An arginine on a helix of a flagellar protein from an unclassified Paenibacillus lies against three side chains of a designed nanobody. Around it, this target offers a glutamate and a leucine, also helical, and loops bearing a second arginine, a tyrosine and a phenylalanine. All structures here are computed, and every verdict on binding rests on scoring their interfaces rather than on measurement.

Target sequence: MSMLKVANCPKCGKVFQKNMRNLCQPCQQACDNQYEQCHAYLLRHRTASTEEVSEAVNVPAAVIHGLIKENKLPVSYFAGLTFPCESCGSPIRQHKLCACCKSRLDSDIRELKEREAKDRERGSGFHVREGTRR

Starting nanobody: QVQLQESGGGLVQAGGSLRLSCAASRSIDTFLATNWYRQPPGMQRELVATITRRGLTIYADSVKGRFTISRDRARNTVYLQMNSLKPEDTGVYYCNAIAIDEERDELVDYWGQGTQVTVSS

Modelled complex:
């Protein structure tokens, strides 16, 4: 019974009693309905793409991407579902980056570690005297 | 193995009613959804009605308002009440259940053998 338990709903702007989901009850219901419609459609159309589901049930693709990331629509059950790579936007089914962007990141990290190892070998601030760090 | 057994089919005059039953060999609460399909003579099998685990019902346009899907958890049975039957409702009616194969972590379908519904004019 806190005196400061009201907020504006981030989705519709109406004042509501603050709750764990941070949405007013009508917006919570709308989100739950969106999930239920997508899930029921996918049970009947197992290979539907994210775009196909979005058009069929009139739910924005971004909402479906969120449901996939939360594992509410598991890609292991629904082979057509994808969401965008965080770097390039390419469709992926797991992780945050596509294989190409992941490979580029790994290469960059490896080069950094090689430079750090080389700098340690030479000794930064080195040559106080010849042979001092033995 | 899950077994589904349909019953309640038969011959009925147009305008009549039938109630189909689909009895399951395990708890229907373990299914994500249960469906009724039908196969008219010489045609492909088509979806008629769906009931999801949460109780959402979905109907084909051709049967909406005439057919009602329901369930009885205590009897592990899903029903299809068919009213105002038409000759075009004639066909073999199949029960289908969608579940998760927990060992393989994938969706699996179970099908019954079907029950004949014939609607005479």
């Amino acid at each position: 019974m806190s005196m400061l338990k009201v907020a504006n709903c981030p989705k519709c702007g109406k004042v509501f009693q603050k709750n764990m989901r941070n949405l007013c009850q009508p917006c919570q219901q709308a989100c739950d309905n969106q999930y239920e419609q997508c899930h029921a459609y996918l049970l009947r159309h197992r290979t539907a793409s994210t775009e196909e589901v979005s058009e069929a049930v009139n739910v924005p693709a971004a909402v479906i991407h969120g449901l996939i990331k939360e594992n509410k629509l598991p890609v292991s059950y629904f082979a057509g579902l994808t969401f965008p790579c965080e770097s390039c936007g390419s469709p992926i089914r797991q992780h945050k980056l596509c294989a190409c962007c992941k490979s580029r990141l790994d290469s960059d990290i490896r080069e950094l570690k090689e430079r750090e190892a080389k700098d340690r070998e030479r000794g930064s601030g080195f040559h106080v005297r010849e042979g001092t760090r033995r | 193995q899950v077994q589904l057994q349909e019953s309640g089919g038969g011959l009925v005059q147009a305008g009549g009613s039938l109630r189909l039953s689909c009895a399951a060999s395990r708890s229907i609460d373990t299914f994500l959804a249960t469906n009724w399909y039908r196969q008219p003579p010489g045609m492909q099998r088509e979806l008629v009605a769906t009931i999801t685990r949460r109780g959402l019902t979905i109907y084909a346009d051709s049967v909406k308002g005439r057919f009602t899907i329901s369930r009885d958890r205590a009897r592990n049975t899903v029903y299809l009440q068919m009213n105002s039957l038409k000759p075009e409702d004639t066909g073999v009616y199949y029960c289908n259940a969608i579940a998760i194969d927990e060992e393989r972590d994938e969706l699996v379908d179970y099908w019954g053998q079907g029950t004949q519904v014939t609607v005479s004019s």

Numbering runs sequentially along each chain, with no antibody scheme. Each trial makes substitutions in the incumbent, the best nanobody so far, which stays in place unless outranked.

The first trial is Arg54Val/Leu56Gln/Ile100Ala/Glu106Gln. In CDR2, Arg54 forms a salt bridge with target Glu36 and Leu56 rests against it; in CDR3, Ile100 meets target Tyr77, which Glu106 only grazes. Computed binding goes down sharply, and no reliable complex emerges. Losing the charge pair is one plausible cause among several.

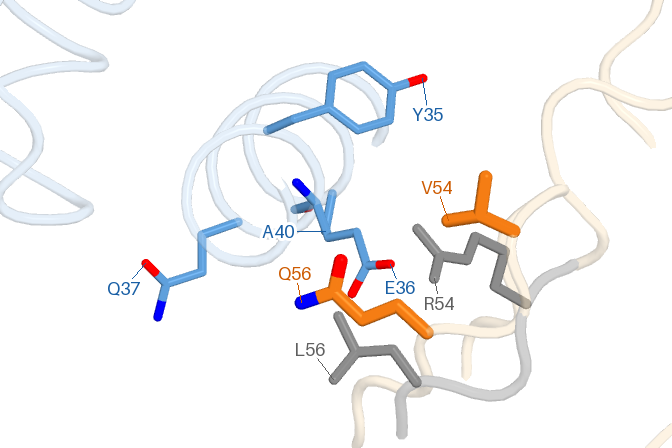
Leu56Gln and Arg54Val near target Tyr35, Glu36, Gln37 and Ala40, with old side chains gray, new ones orange and target residues blue. Dashes in these pictures mark polar contacts in a single prediction; only those that persist from model to model count as bonds in the text.

Leu32Tyr changes the CDR1 leucine that lies against target Leu43. The variant ranks far lower than the incumbent and cannot be placed with confidence. A bulky ring with a polar tip probably fits poorly where two leucines met.

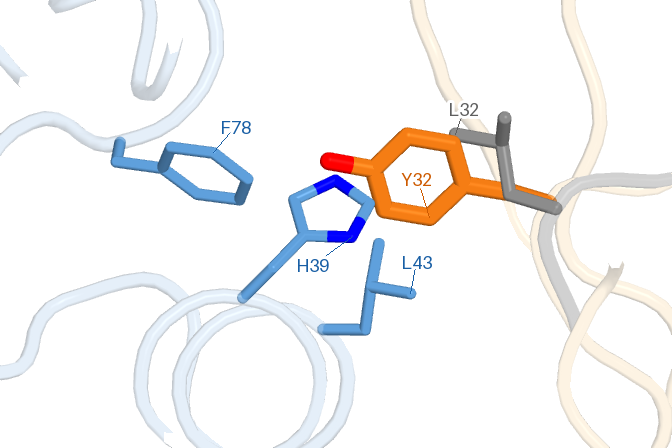
Leu32Tyr, overlaid on the earlier pose, beside target His39, Leu43 and Phe78.

Leu32Ile/Thr50Asp/Leu56Asn/Glu106Ile alters residues touching target Leu43, Arg44, Glu36 and, faintly, Tyr77, respectively. This is a much poorer predicted binder, with no settled pose. Although aspartate could in principle pair with target Arg44, it and the asparagine may cost too much to strip of water.

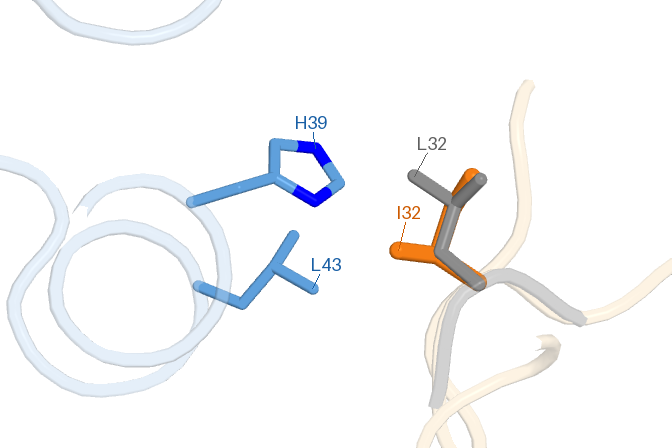
Leu32Ile, overlaid near target His39 and Leu43.

In Leu32Ile/Leu56Val/Ile98Ser/Asp105Lys, the two leucines change along with Ile98, which contacts target Leu43 and Arg46, and Asp105, which hydrogen-bonds to target Tyr77. The design scores far below the incumbent. Its geometry is uncertain, but reduced hydrophobic surface and a reversed charge could both contribute.

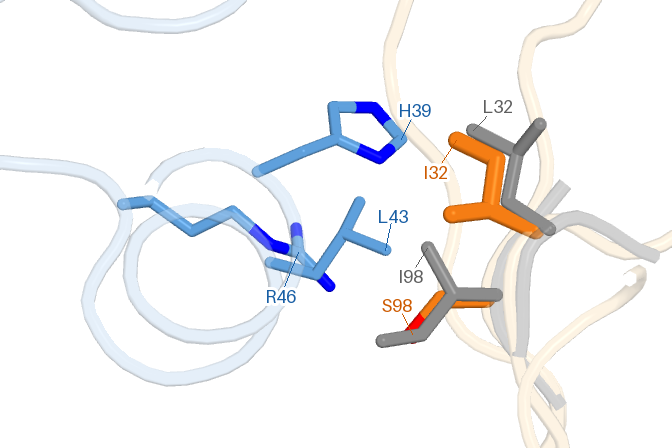
Ile98Ser and Leu32Ile, overlaid near target His39, Leu43 and Arg46.

Leu107Gly removes a CDR3 side chain nestled among target Arg46, Tyr77 and Phe78. By the model, the variant is far less likely to bind, and it finds no convincing position. Glycine presumably leaves the aromatic patch uncovered and loosens the binder's loop.

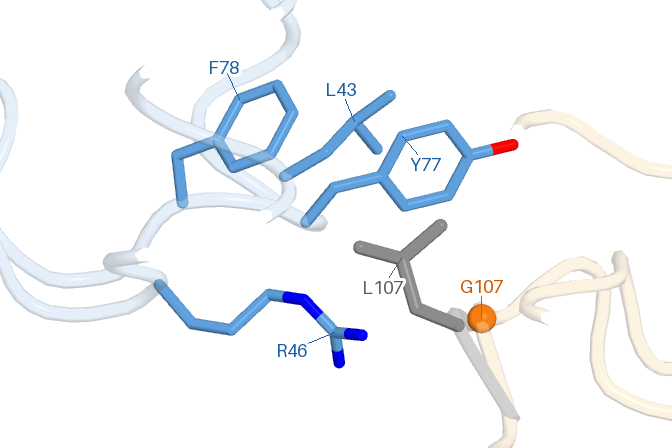
Leu107Gly, overlaid among target Leu43, Arg46, Tyr77 and Phe78.

Thr52His/Arg54Tyr/Ile100Tyr/Leu107Ile replaces the hydrogen-bond and salt-bridge partners of target Glu36, plus two neighbours of target Tyr77. It ranks much lower, without a dependable pose. The glutamate may lose its polar support, though crowding by the new rings is also possible.

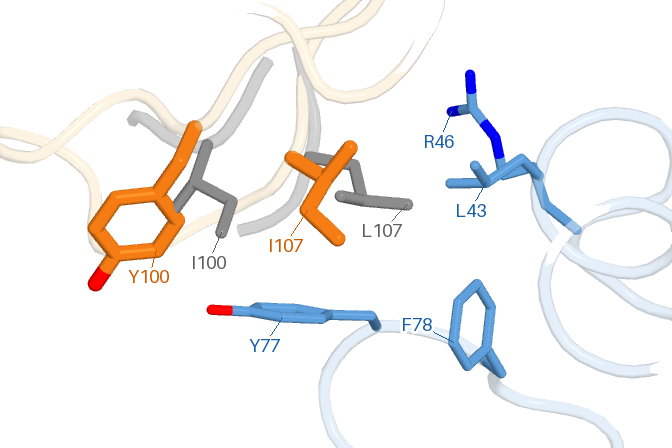
Leu107Ile and Ile100Tyr, overlaid near target Leu43, Arg46, Tyr77 and Phe78.

Leu56Asp acts alone on the leucine resting against target Glu36. Computed binding falls steeply. No trustworthy contacts can be read, but repulsion between neighbouring carboxylates is a reasonable inference, along with lost packing.

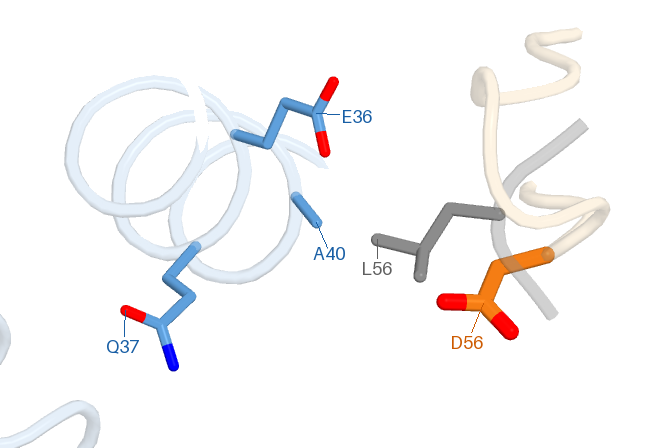
Leu56Asp beside target Glu36, Gln37 and Ala40.

Ile58Gln exchanges a CDR2 isoleucine that leans on target Arg44. The variant scores above the starting design and becomes the incumbent. Gln58 hydrogen-bonds to target Gln37 and Arg44; elsewhere, binder Leu107 gains contact with target Leu43, while binder Ile98 parts from target Arg46. An amide, able to both donate and accept hydrogen bonds, seems to suit this polar spot better than a hydrocarbon.

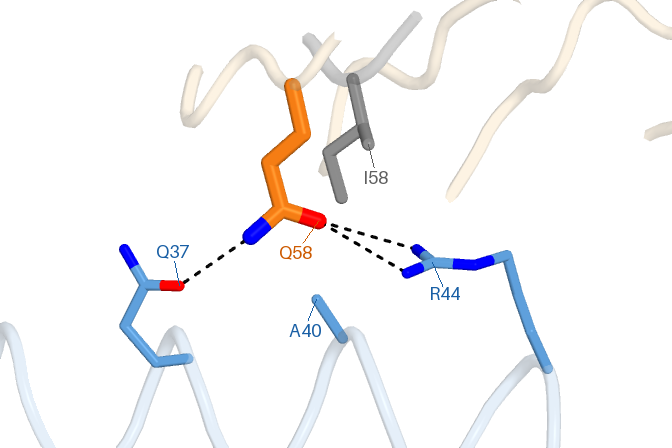
Ile58Gln beside target Gln37, Ala40 and Arg44.

Thr30Ser/Leu56Val/Gln58Ile/Glu103Pro reverses that substitution, shortens the leucine on target Glu36 and changes two residues with no lasting target contact. It is a poorer predicted binder. Val56 still touches the glutamate and Ile58 returns to leaning on target Arg44, so the loss of the glutamine's hydrogen bonds is a likely, though not isolated, cause.

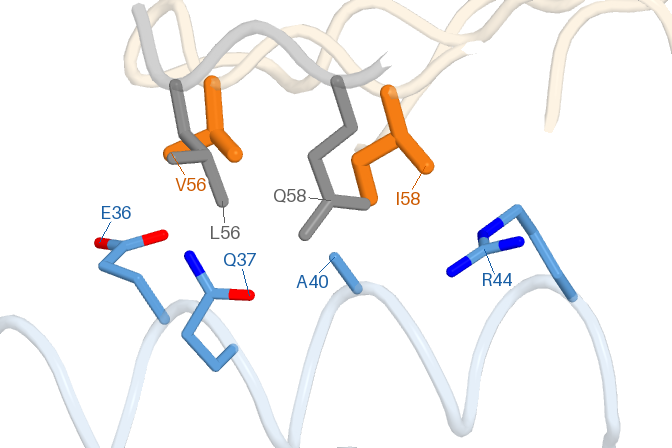
Gln58Ile and Leu56Val near target Glu36, Gln37, Ala40 and Arg44.

Next comes Ala33Gly/Thr50Ile/Ile98Phe/Asp105Tyr. Ala33 and Thr50 merely brush target Leu43 and Arg44, respectively, while Ile98 sits against that leucine and Asp105 bonds to target Tyr77. The variant scores far below the incumbent, its placement unresolved. Three larger side chains may overfill the interface.

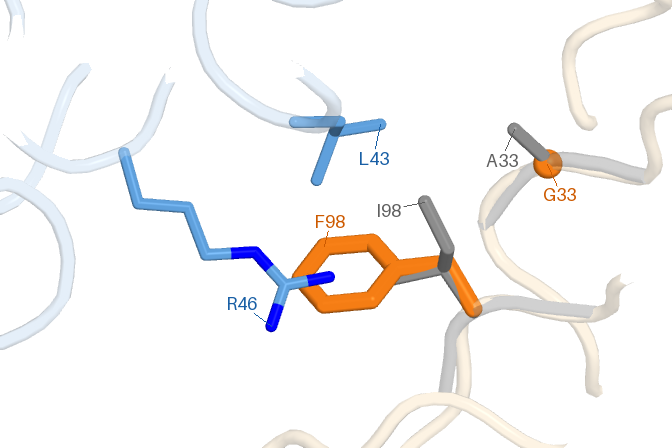
Ile98Phe and Ala33Gly, overlaid near target Leu43 and Arg46.

Thr30Ser trims a methyl group from a CDR1 residue that has no regular partner on the target. Computed binding is essentially unchanged, and the substitution is not kept. Serine likewise makes no steady contact, which probably explains the indifference.

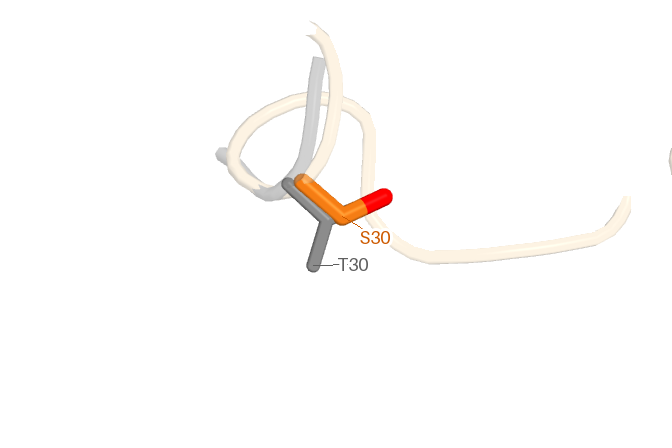
Thr30Ser, with no target residue near enough to draw.

Leu56Ala cuts the side chain lying on target Glu36 back to a methyl group. The model finds this design much less likely to bind and gives it no firm pose. In this incumbent, the leucine's bulk apparently helps to seat CDR2.

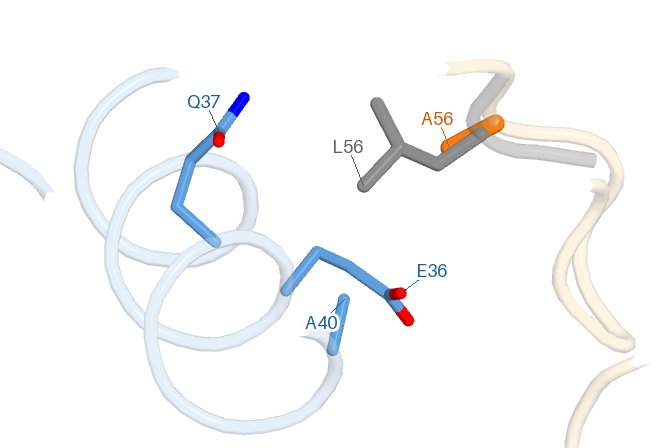
Leu56Ala, overlaid beside target Glu36, Gln37 and Ala40.

Leu32Arg/Arg54Thr/Ile98Met/Asp109Glu changes two residues against target Leu43, together with the salt bridges from Arg54 to target Glu36 and from Asp109 to target Arg46. It ranks far lower, and no credible arrangement results. Placing a charge by the target's leucine while removing one from beside its glutamate could be doubly costly.

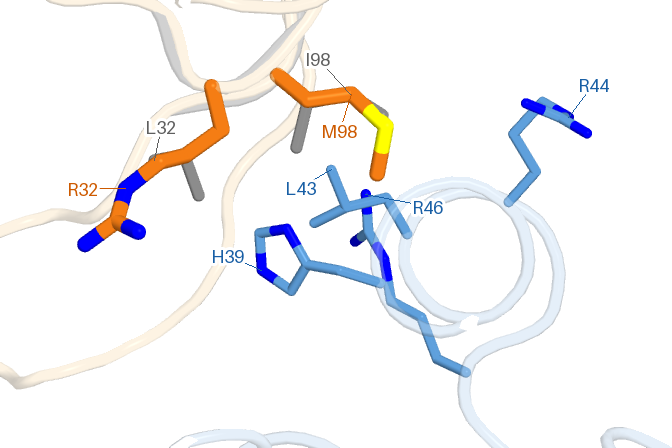
Ile98Met and Leu32Arg, overlaid near target His39, Leu43, Arg44 and Arg46.

Ala33Glu/Arg53Lys/Gln58Ile/Glu102Pro involves the alanine grazing target Leu43, the glutamine bonded to target Gln37 and Arg44, and two residues without stable contacts. Computed binding drops heavily, leaving the pose in doubt. Earlier designs dock with Ile58, so suspicion also falls on the other substitutions, particularly a carboxylate near the target's leucine.

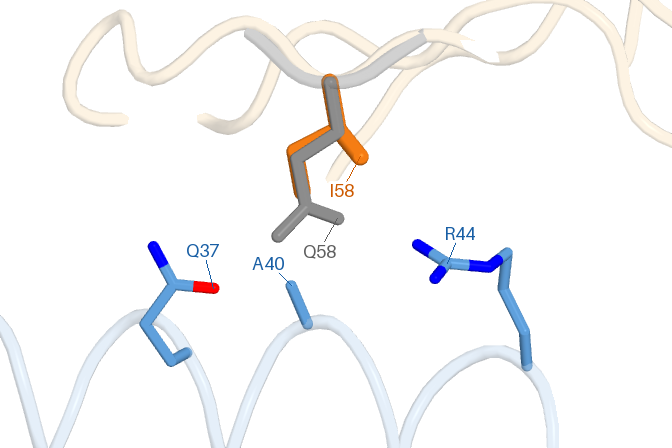
Gln58Ile, overlaid beside target Gln37, Ala40 and Arg44.

Leu32Tyr returns, again replacing a partner of target Leu43, now in a binder carrying Gln58. It is a far poorer predicted binder, with no secure placement. The repeat suggests a local misfit that the glutamine cannot offset.

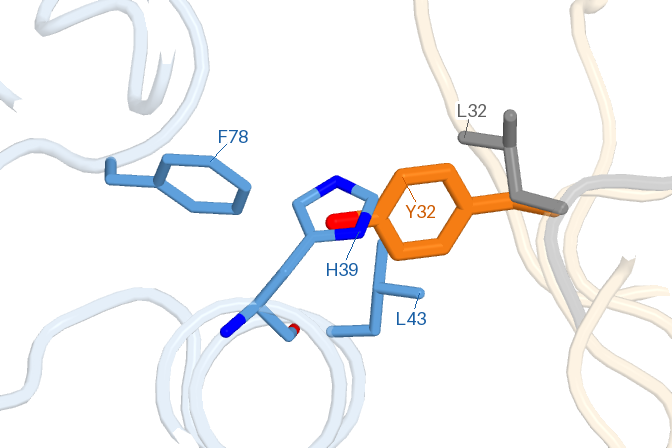
Leu32Tyr, overlaid near target His39, Leu43 and Phe78.

Arg54Leu singles out the arginine that both lies along target Glu36 and pairs with its charge. The variant scores far below the incumbent and yields no reliable structure. Leucine can supply packing but no charge, which points to the salt bridge as the important feature.

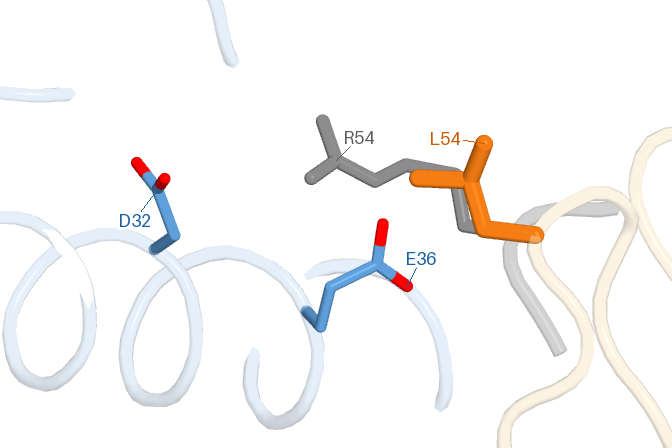
Arg54Leu, overlaid near target Asp32 and Glu36.

Ala33Leu/Arg53Lys/Leu56Ala/Thr57Leu changes the alanine skimming target Leu43, the leucine on target Glu36 and two CDR2 residues lacking persistent contacts. Computed binding goes up, and all four substitutions pass into the incumbent. Leu33 lies across target Ala40, Leu43 and Arg44, and Ala56 still reaches the glutamate. Binder Asn35 and Thr50 gain hydrogen bonds to target Arg44, and binder Arg54 adds a salt bridge to target Asp32. Leu33 plausibly fills a gap along the helix and compensates for Leu56Ala, so damaging alone, but no variant separates its contribution from the others.

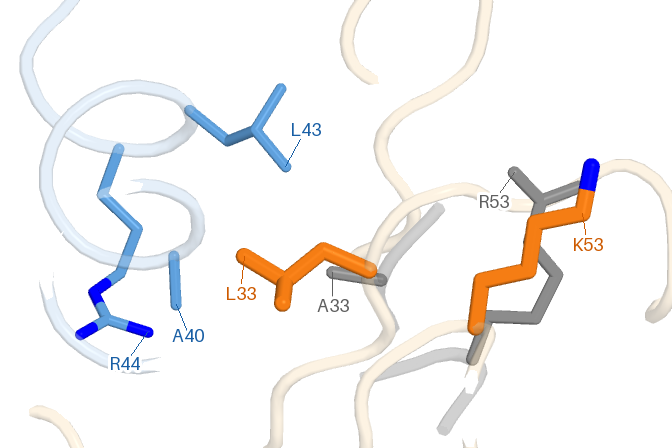
Ala33Leu and Arg53Lys, with target Ala40, Leu43 and Arg44.

Leu33Pro/Asn35Leu/Thr50Ala/Ile100Tyr replaces that new leucine, both new hydrogen-bond partners of target Arg44 and the isoleucine on target Tyr77. The design is much less likely to bind, by the model, and has no well-defined pose. Stripping the arginine of its partners could account for this, as could a backbone distorted by proline.

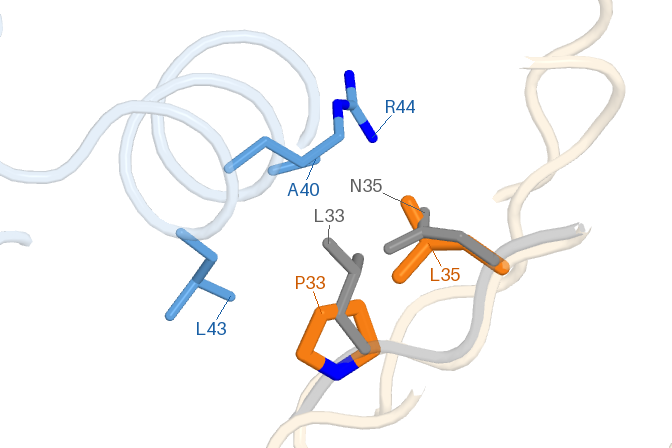
Leu33Pro and Asn35Leu, overlaid near target Ala40, Leu43 and Arg44.

The best design overall is therefore Ala33Leu/Arg53Lys/Leu56Ala/Thr57Leu/Ile58Gln. It ranks far higher than the start, and its interface is predicted with moderate confidence.

Final nanobody: QVQLQESGGGLVQAGGSLRLSCAASRSIDTFLLTNWYRQPPGMQRELVATITKRGALQYADSVKGRFTISRDRARNTVYLQMNSLKPEDTGVYYCNAIAIDEERDELVDYWGQGTQVTVSS

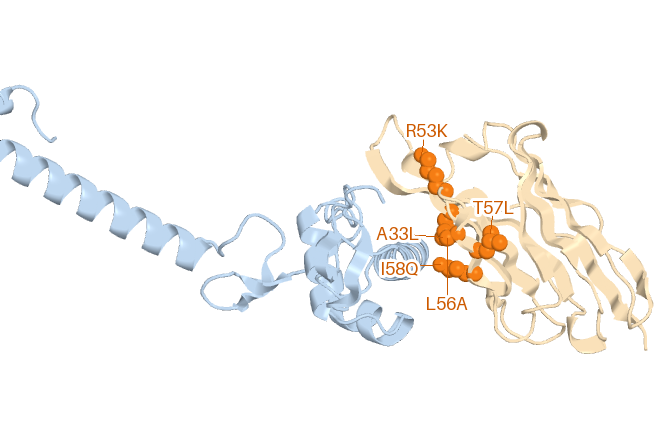
The final complex, with the target pale blue, the binder pale orange and side chains that differ from the start as orange spheres.

Against this target, the predictions favor an aliphatic core flanked by matched charges and hydrogen bonds. Binder Leu32, Leu33, Ile98 and Leu107 gather around target Leu43, and Leu107 extends to target Tyr77 and Phe78. Binder Ile100 and Asp105 give that tyrosine packing and a hydrogen bond. On one flank, binder Arg54 pairs with target Asp32 and Glu36, aided by the hydroxyl of binder Thr52; on the other, binder Asp109 pairs with target Arg46.

Target Arg44 takes both kinds of partner: packing from binder Leu33, Leu47 and Ile98, and hydrogen bonds from binder Asn35 and Thr50. Glutamine is favored over isoleucine at binder position 58, although its hydrogen bonds are not among the final model's contacts.

Single substitutions give the clearest guide to what the predictions disfavor in the binder: tyrosine at 32, an uncharged leucine at 54, aspartate at 56 and glycine at 107. Alanine at 56 is tolerated only alongside other changes, so packing there is best kept unless the interface gains support elsewhere.